The target is a DUF4145 domain-containing protein from Microthrix.

Target sequence: MAPPVVPEAIARDYNEGAFVLDRSPRASAALARRCLEQVLEGYLSATGSDLKKQIDSVKEKVPENVYRGLHGLRTIGNFSVHLNKDTNTGQIVDVEPEEAEWTLEVLDLLFDFLFVAPARAQERIDGVNSKLKASGKPLIE

Starting binder: MYFRMYRLDRRLERLFRELREEKAAHRRGGGDSAAFRRVVRRLTEEIIEVAREFARALREAEAQ

Predicted structure:
């Protein structure tokens, strides 16, 4: 389940993706992928015509551990279209369970960075400010 | 029902395959970018709807 601080529209796709993961990796990957794209575009201003370019565009906007998780998505399954263009075989790679699972794990990192950590920091600031106000002192901004 | 879930998963497989084929054809020929984006959007919206239908079917099956 996504943390409560995550916006409902984002959390819905994550939660349903996690729910169906073991029964349909395809359904899970689709929902997790849409969740990821919404986060990248809506909260990191990602640019680019495909996921690979979008991931590249946010390299400087996320912590290194988050970016390494995103970068790993480029090497797994359907996110890398080049693997589907093996001209010697012409085979199209199907969706693998690892793709869905990895996407959900990267979303966990993004949720912590974008939503959980800021909310936790604000709670600490609010707590200090409550004590300052009770003592008649200036508040922290 | 598990048979409905199977059919939904098979439809997802076909939709993902169609999407990959459209992307590959676009890379080879370029073509009209606006037309390509419309096809990708339509396929992606359909994929999401089927995936949500799968999630609903699974939820109903587990509630029994």
């Amino acid at each position: 389940m996504a943390p409560p601080v995550v916006p409902e529209a984002i959390a819905r796709d994550y939660n349903e993706g996690a729910f169906v993961l073991d029964r349909s990796p395809r359904a899970s990957a689709a929902l997790a992928r849409r969740c990821l794209e919404q986060v990248l575009e809506g909260y990191l201003s990602a640019t680019g015509s495909d996921l690979k370019k979008q991931i590249d565009s946010v390299k400087e906007k996320v912590p290194e551990n988050v970016y390494r998780g995103l970068h790993g998505l480029r090497t797994i399954g359907n996110f890398s279209v080049h693997l589907n263009k093996d001209t010697n075989t012409g085979q199209i790679v199907d969706v693998e369970p690892e793709e869905a699972e990895w996407t959900l794990e990267v979303l966990d990192l993004l949720f912590d960075f974008l939503f959980v950590a800021p909310a936790r920091a604000q709670e600490r600031i609010d707590g200090v400010n409550s004590k300052l106000k009770a003592s008649g002192k200036p508040l922290i901004e | 029902m598990y048979f409905r879930m199977y059919r939904l998963d098979r439809r997802l497989e076909r939709l993902f395959r169609e999407l990959r084929e459209e992307k590959a054809a676009h890379r080879r020929g370029g073509g009209d970018s606006a037309a390509f984006r419309r096809v990708v959007r339509r396929l992606t919206e359909e994929i999401i709807e089927v995936a949500r239908e799968f999630a609903r079917a699974l939820r109903e099956a587990e509630a029994q």

Every structure and every change in binding described here comes from a computer model's assessment of predicted interfaces, not from measurement.

The first candidate combines Y2R and L12V in the binder's first helix, and computed binding stays about the same. Y2 only grazes the target's R23, and arginine makes no lasting contact in its place. L12 rests against the target's R26 and A27, while the shorter valine reaches only R26. That loss seems tolerable, but the starting binder remains the working design.

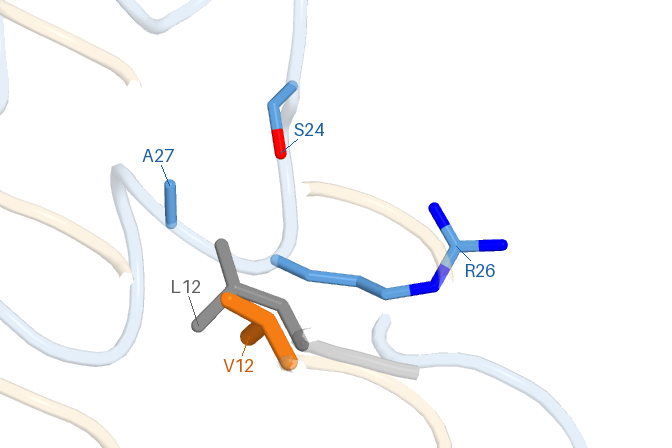
L12V beside the target's S24, R26 and A27, with the old side chain in gray, the new one in orange and target residues in blue. Dashes in these pictures mark polar contacts in a single prediction; the discussion ignores those that don't recur across predictions.

Next comes E45D, in the second helix, which leaves computed binding essentially unchanged. The mutation shortens the side chain and keeps its negative charge. Neither version has a steady contact with the target, and it is not kept.

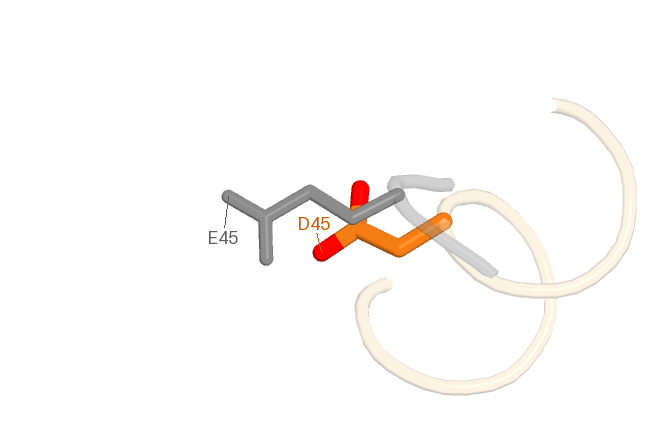
E45D, with no target residue near enough to draw.

With F36H and T44D together, computed binding goes up. Both sit in the second helix, and neither touches the target consistently before or after, so the contacts don't explain the gain. Nor can we tell which mutation matters. The pair becomes part of the working design.

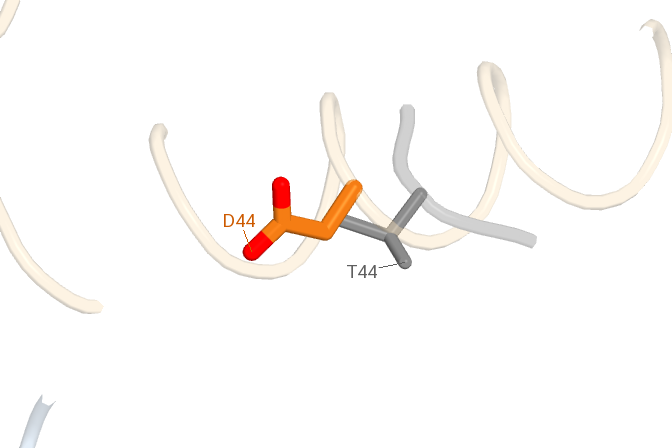
T44D, with no target residue within drawing range.

Pairing R20A with E62Q makes little difference to computed binding. The binder's R20 merely brushes the target's D94, and alanine gives that up. Near the end of the second helix, glutamine lies against the target's F19 just as glutamate does, suggesting that this contact doesn't need a charge. Neither mutation is retained.

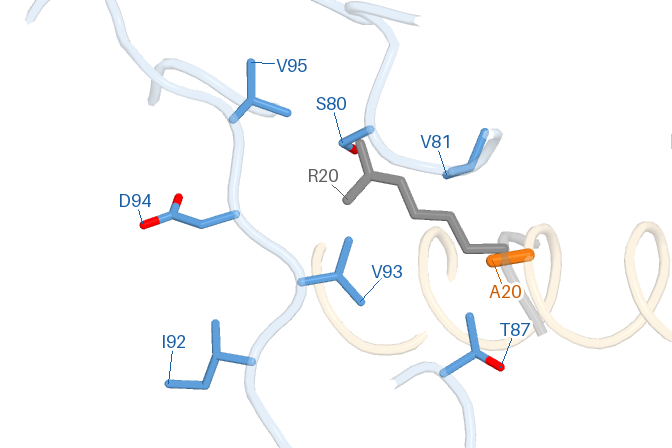
R20A and the target's S80, V81, T87 and I92 through V95.

The next candidate carries D9K and R52A, and computed binding goes down sharply. The model can no longer place the binder with confidence. In the working design, the binder's D9 hydrogen-bonds to the target's S24 and forms a salt bridge with its R26, so lysine would bring a positive charge to a positive partner. Alanine at 52 cannot keep the salt bridge to the target's D13, though it also removes a charge close to the target's R12 and R34. Either mutation could be responsible, and both are discarded.

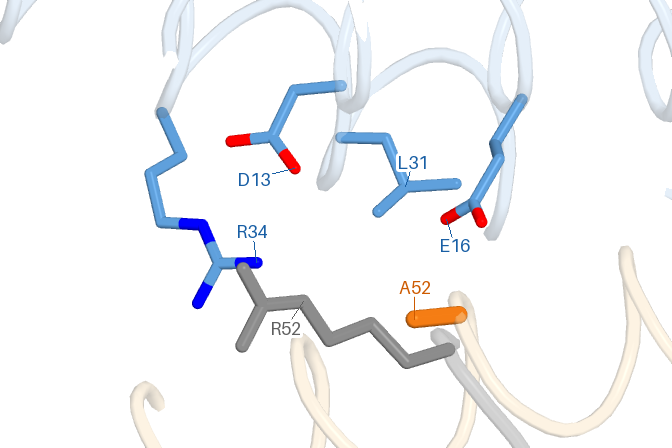
R52A with the target's D13, E16, L31 and R34.

I48V is tried alone, and computed binding goes up. Isoleucine, in the second helix, packs against the target's A30 and R34. Valine is one carbon smaller and keeps only the contact with R34. A smaller hydrophobic group may let the helix settle more comfortably, although the contacts don't show why. V48 joins the working design.

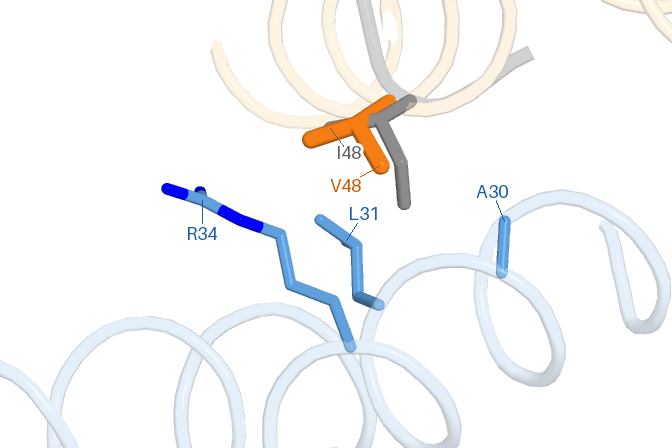
I48V next to the target's A30, L31 and R34.

When F16K and L58F are introduced, computed binding goes down. The binder's F16 lies against the target's R26, whereas lysine pairs with the target's E96 instead. Phenylalanine at 58 meets the same target residues as leucine: F19, V20 and R23. Elsewhere, the binder's K23 comes near the target's R33, while a similar meeting of positive charges, binder R10 with target R26, disappears. The cost could lie in the charge changes or in a bulkier fit at 58. The working design stays as it is.

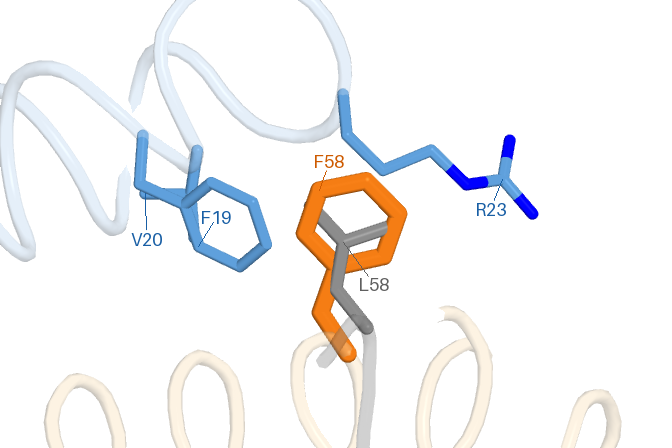
L58F against the target's F19, V20 and R23.

E13R with R20A leaves computed binding about level. The binder's E13 packs against the target's R26. Arginine does too, placing like charges together, but it also forms a salt bridge with the target's D94, and the binder's R10 is no longer close to R26. These effects may cancel. Alanine at 20 loses only a glancing touch on the target's I92. The pair is set aside.

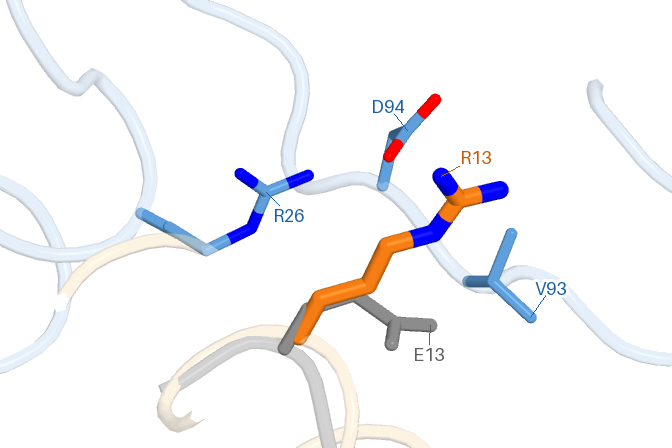
E13R among the target's R26, V93 and D94.

For F16L and R20Q, computed binding again holds steady. Leucine takes over phenylalanine's packing against the target's R26, so an aromatic ring appears unnecessary there. Glutamine at 20 trades a faint contact with the target's I92 for packing against its V81. Neither is carried forward.

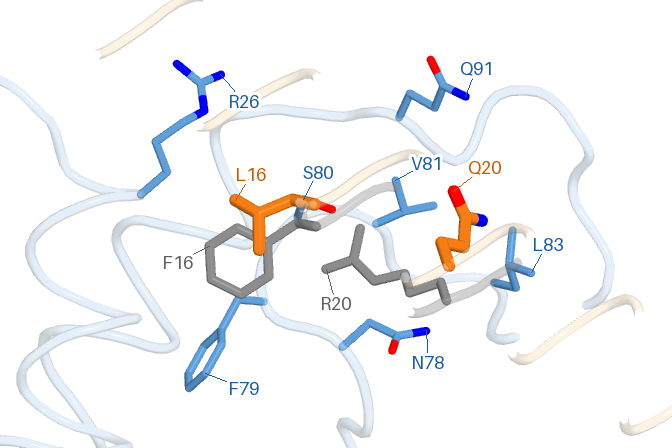
F16L and R20Q, with target residues including R26, N78, F79, S80 and V81.

D9E arrives together with S33D, and computed binding goes up. Glutamate at 9 keeps the hydrogen bond to the target's S24 and the salt bridge to its R26, though not aspartate's backbone hydrogen bond with R26. The binder's E13 now forms its own salt bridge with R26, and the binder's R10 is no longer close to that arginine. Position 33, in the second helix, has no steady target contact either way. A more favorable set of charges around R26 is a plausible explanation, but neither mutation is tested alone. Both enter the working design.

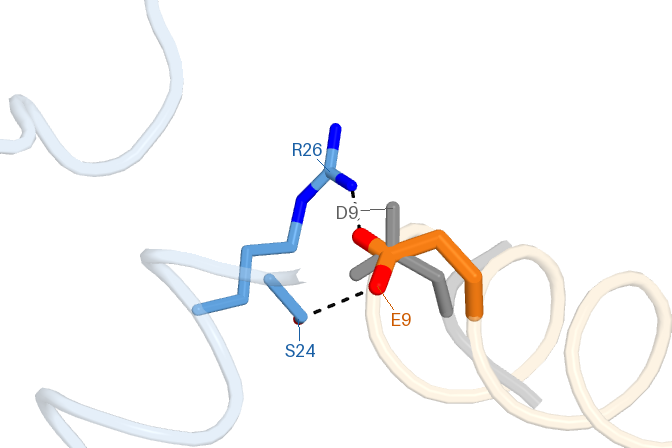
D9E with the target's S24 and R26.

With A51V and R52F, computed binding goes down steeply, and no reliable binding arrangement emerges. The binder's A51 sits against the target's A27 and L31, where a branched side chain may not fit. Phenylalanine at 52 cannot replace arginine's salt bridge to the target's D13. The earlier candidate lacking R52 fared similarly, which hints that this arginine matters, but each carries another mutation. Both changes are dropped.

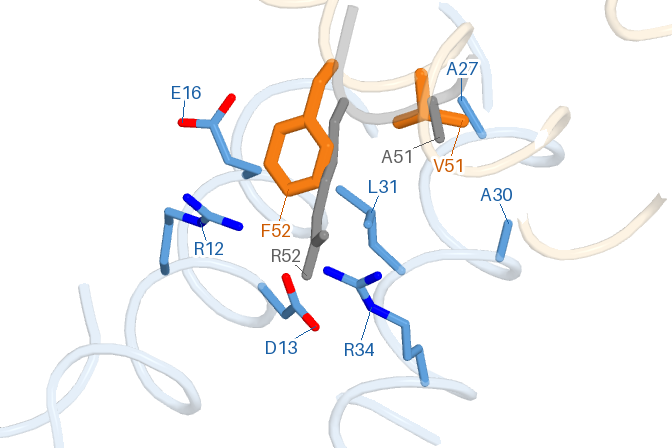
R52F and A51V near the target's R12, D13, E16, A27, A30, L31 and R34.

E18A produces no real change in computed binding. This first-helix position has no steady target contact as glutamate or alanine. A salt bridge appears between the binder's R20 and the target's D94, with no evident benefit, and E18 stays.

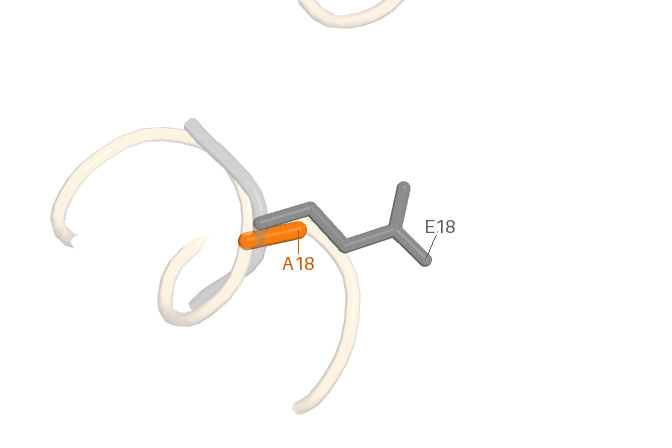
E18A, with no target residue close enough to show.

On its own, E9F sends computed binding down a long way. The model finds no trustworthy placement for the binder. Phenylalanine can supply neither the hydrogen bond to the target's S24 nor the charge that pairs with its R26. Because nothing else is mutated, this is good evidence that the site prefers an acid to a large nonpolar ring. The working design keeps E9.

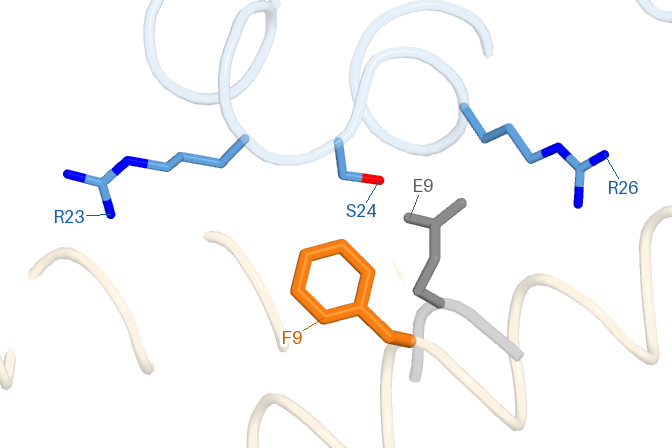
E9F beside the target's R23, S24 and R26.

Computed binding barely moves with F16M and E21I. The binder's F16 now touches the target's V95 as well as R26, and methionine retains only R26. Position 21 makes no lasting target contact with either side chain. The V95 contact looks dispensable, and the working design is unchanged.

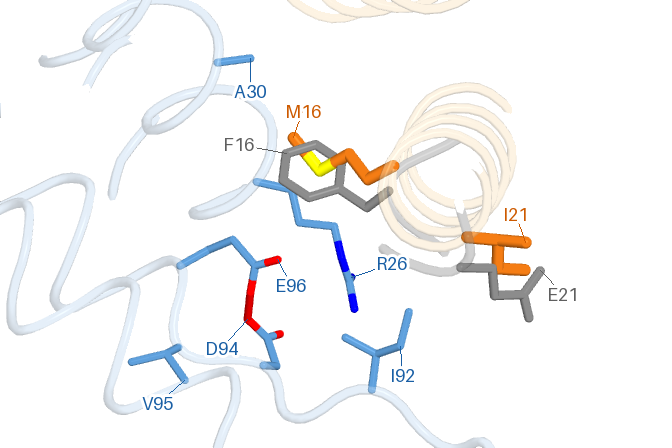
F16M and E21I, with the target's R26, A30, I92, D94, V95 and E96.

The combination of R27K and F54W brings computed binding down. The binder's R27 only skims the target's V81, and lysine loses that touch. F54 nestles among the target's V20, R23, S24 and A27, while tryptophan no longer contacts A27. The larger ring may fit this spot less well, though the mutations aren't separated. A new salt bridge from the binder's E62 to the target's R23 doesn't make up the difference, and the candidate is dropped.

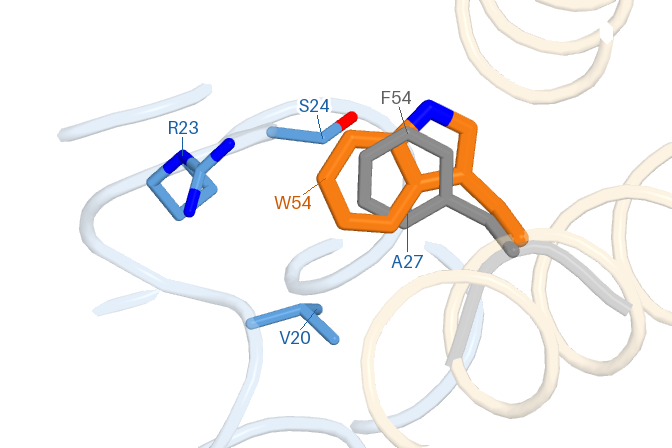
F54W with the target's V20, R23, S24 and A27.

After E9P and R37F, computed binding goes down by a wide margin. Proline loses glutamate's interactions with the target's S24 and R26, and it tends to disrupt helices. Phenylalanine at 37 gives up a marginal contact with the target's S49. Other contacts shift too: the binder's F54 leaves the target's A27, its R52 packs against the target's L31, and its R20 approaches the like-charged target R26. Losing the acid at 9 is the likelier cause, in line with the lysine and phenylalanine results. Neither mutation is kept.

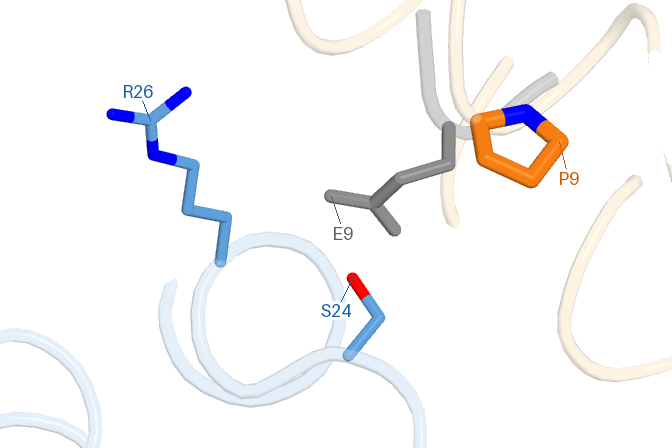
E9P alongside the target's S24 and R26.

R20F plus A55Y gives about the same computed binding as the working design. Phenylalanine at 20 only brushes the target's V93, but tyrosine extends position 55's packing from the target's E16 to its F19 and V20. Elsewhere, the binder's F16, K23 and R52 gain contacts with the target's V93, N78 and E16, respectively. Meanwhile, the binder's R59 loses its salt bridge to E16, and its E62 leaves F19. The gains and losses may offset each other, and the pair is not adopted.

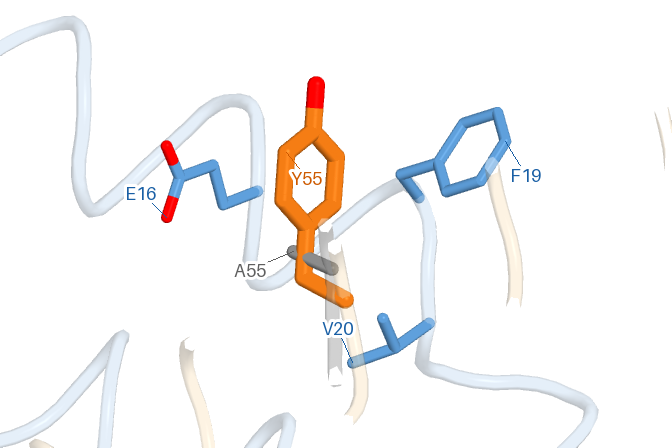
A55Y with the target's E16, F19 and V20.

F16D leaves computed binding roughly where it is. Aspartate loses the contact with the target's V95 but still packs against its R26, and adds a salt bridge there. At the same time, the binder's E13 loses its bridge to R26 and the binder's R20 comes near that positive charge. One acid seems simply to stand in for another, and F16 stays.

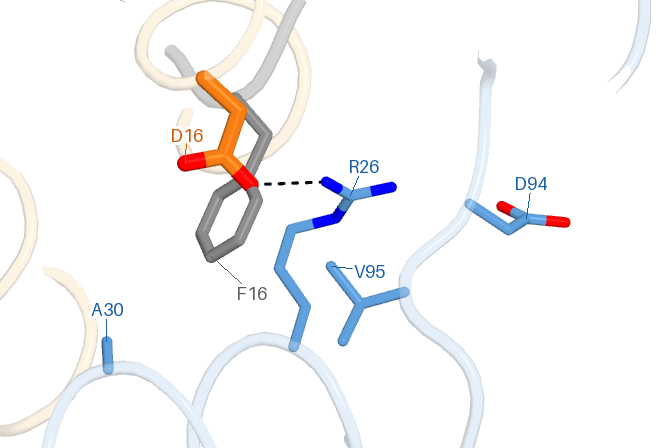
F16D near the target's R26, A30, D94 and V95.

The best design overall carries D9E, S33D, F36H, T44D and I48V. Its computed binding is far above that of the starting binder, and its interface is predicted with confidence.

Final binder: MYFRMYRLERRLERLFRELREEKAAHRRGGGDDAAHRRVVRRLDEEIVEVAREFARALREAEAQ

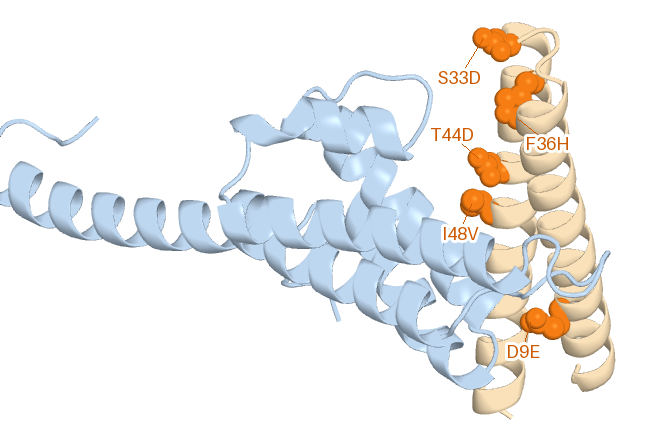
The whole final complex, with the target in pale blue, the binder in pale orange and side chains that differ from the start as orange spheres.

Above all, the predictions favor an acidic side chain at binder position 9, where it can pair with the target's R26 and hydrogen-bond to its S24. Aspartate and glutamate both serve, while every candidate with lysine, phenylalanine or proline there fares far worse. The binder's L12, E13 and F16 also gather around R26 but are more forgiving, with position 16 accepting leucine, methionine or aspartate. Position 20 shows little preference among the side chains tried.

Along the second helix, the predictions favor valine over isoleucine at 48, against the target's R34. They also support keeping a small A51 against the target's A27 and L31, a positive R52 paired with its D13, and the hydrophobic F54 and L58 over its V20 and R23. Enlarging 51, 54 or 58, or replacing R52, looks best avoided, though that evidence comes from paired mutations. The binder's A55, R59 and E62 complete the interface around the target's E16 and F19, with room for tyrosine at 55 and glutamine at 62. Extra contacts alone are a poor guide, since several new salt bridges come with no gain in computed binding.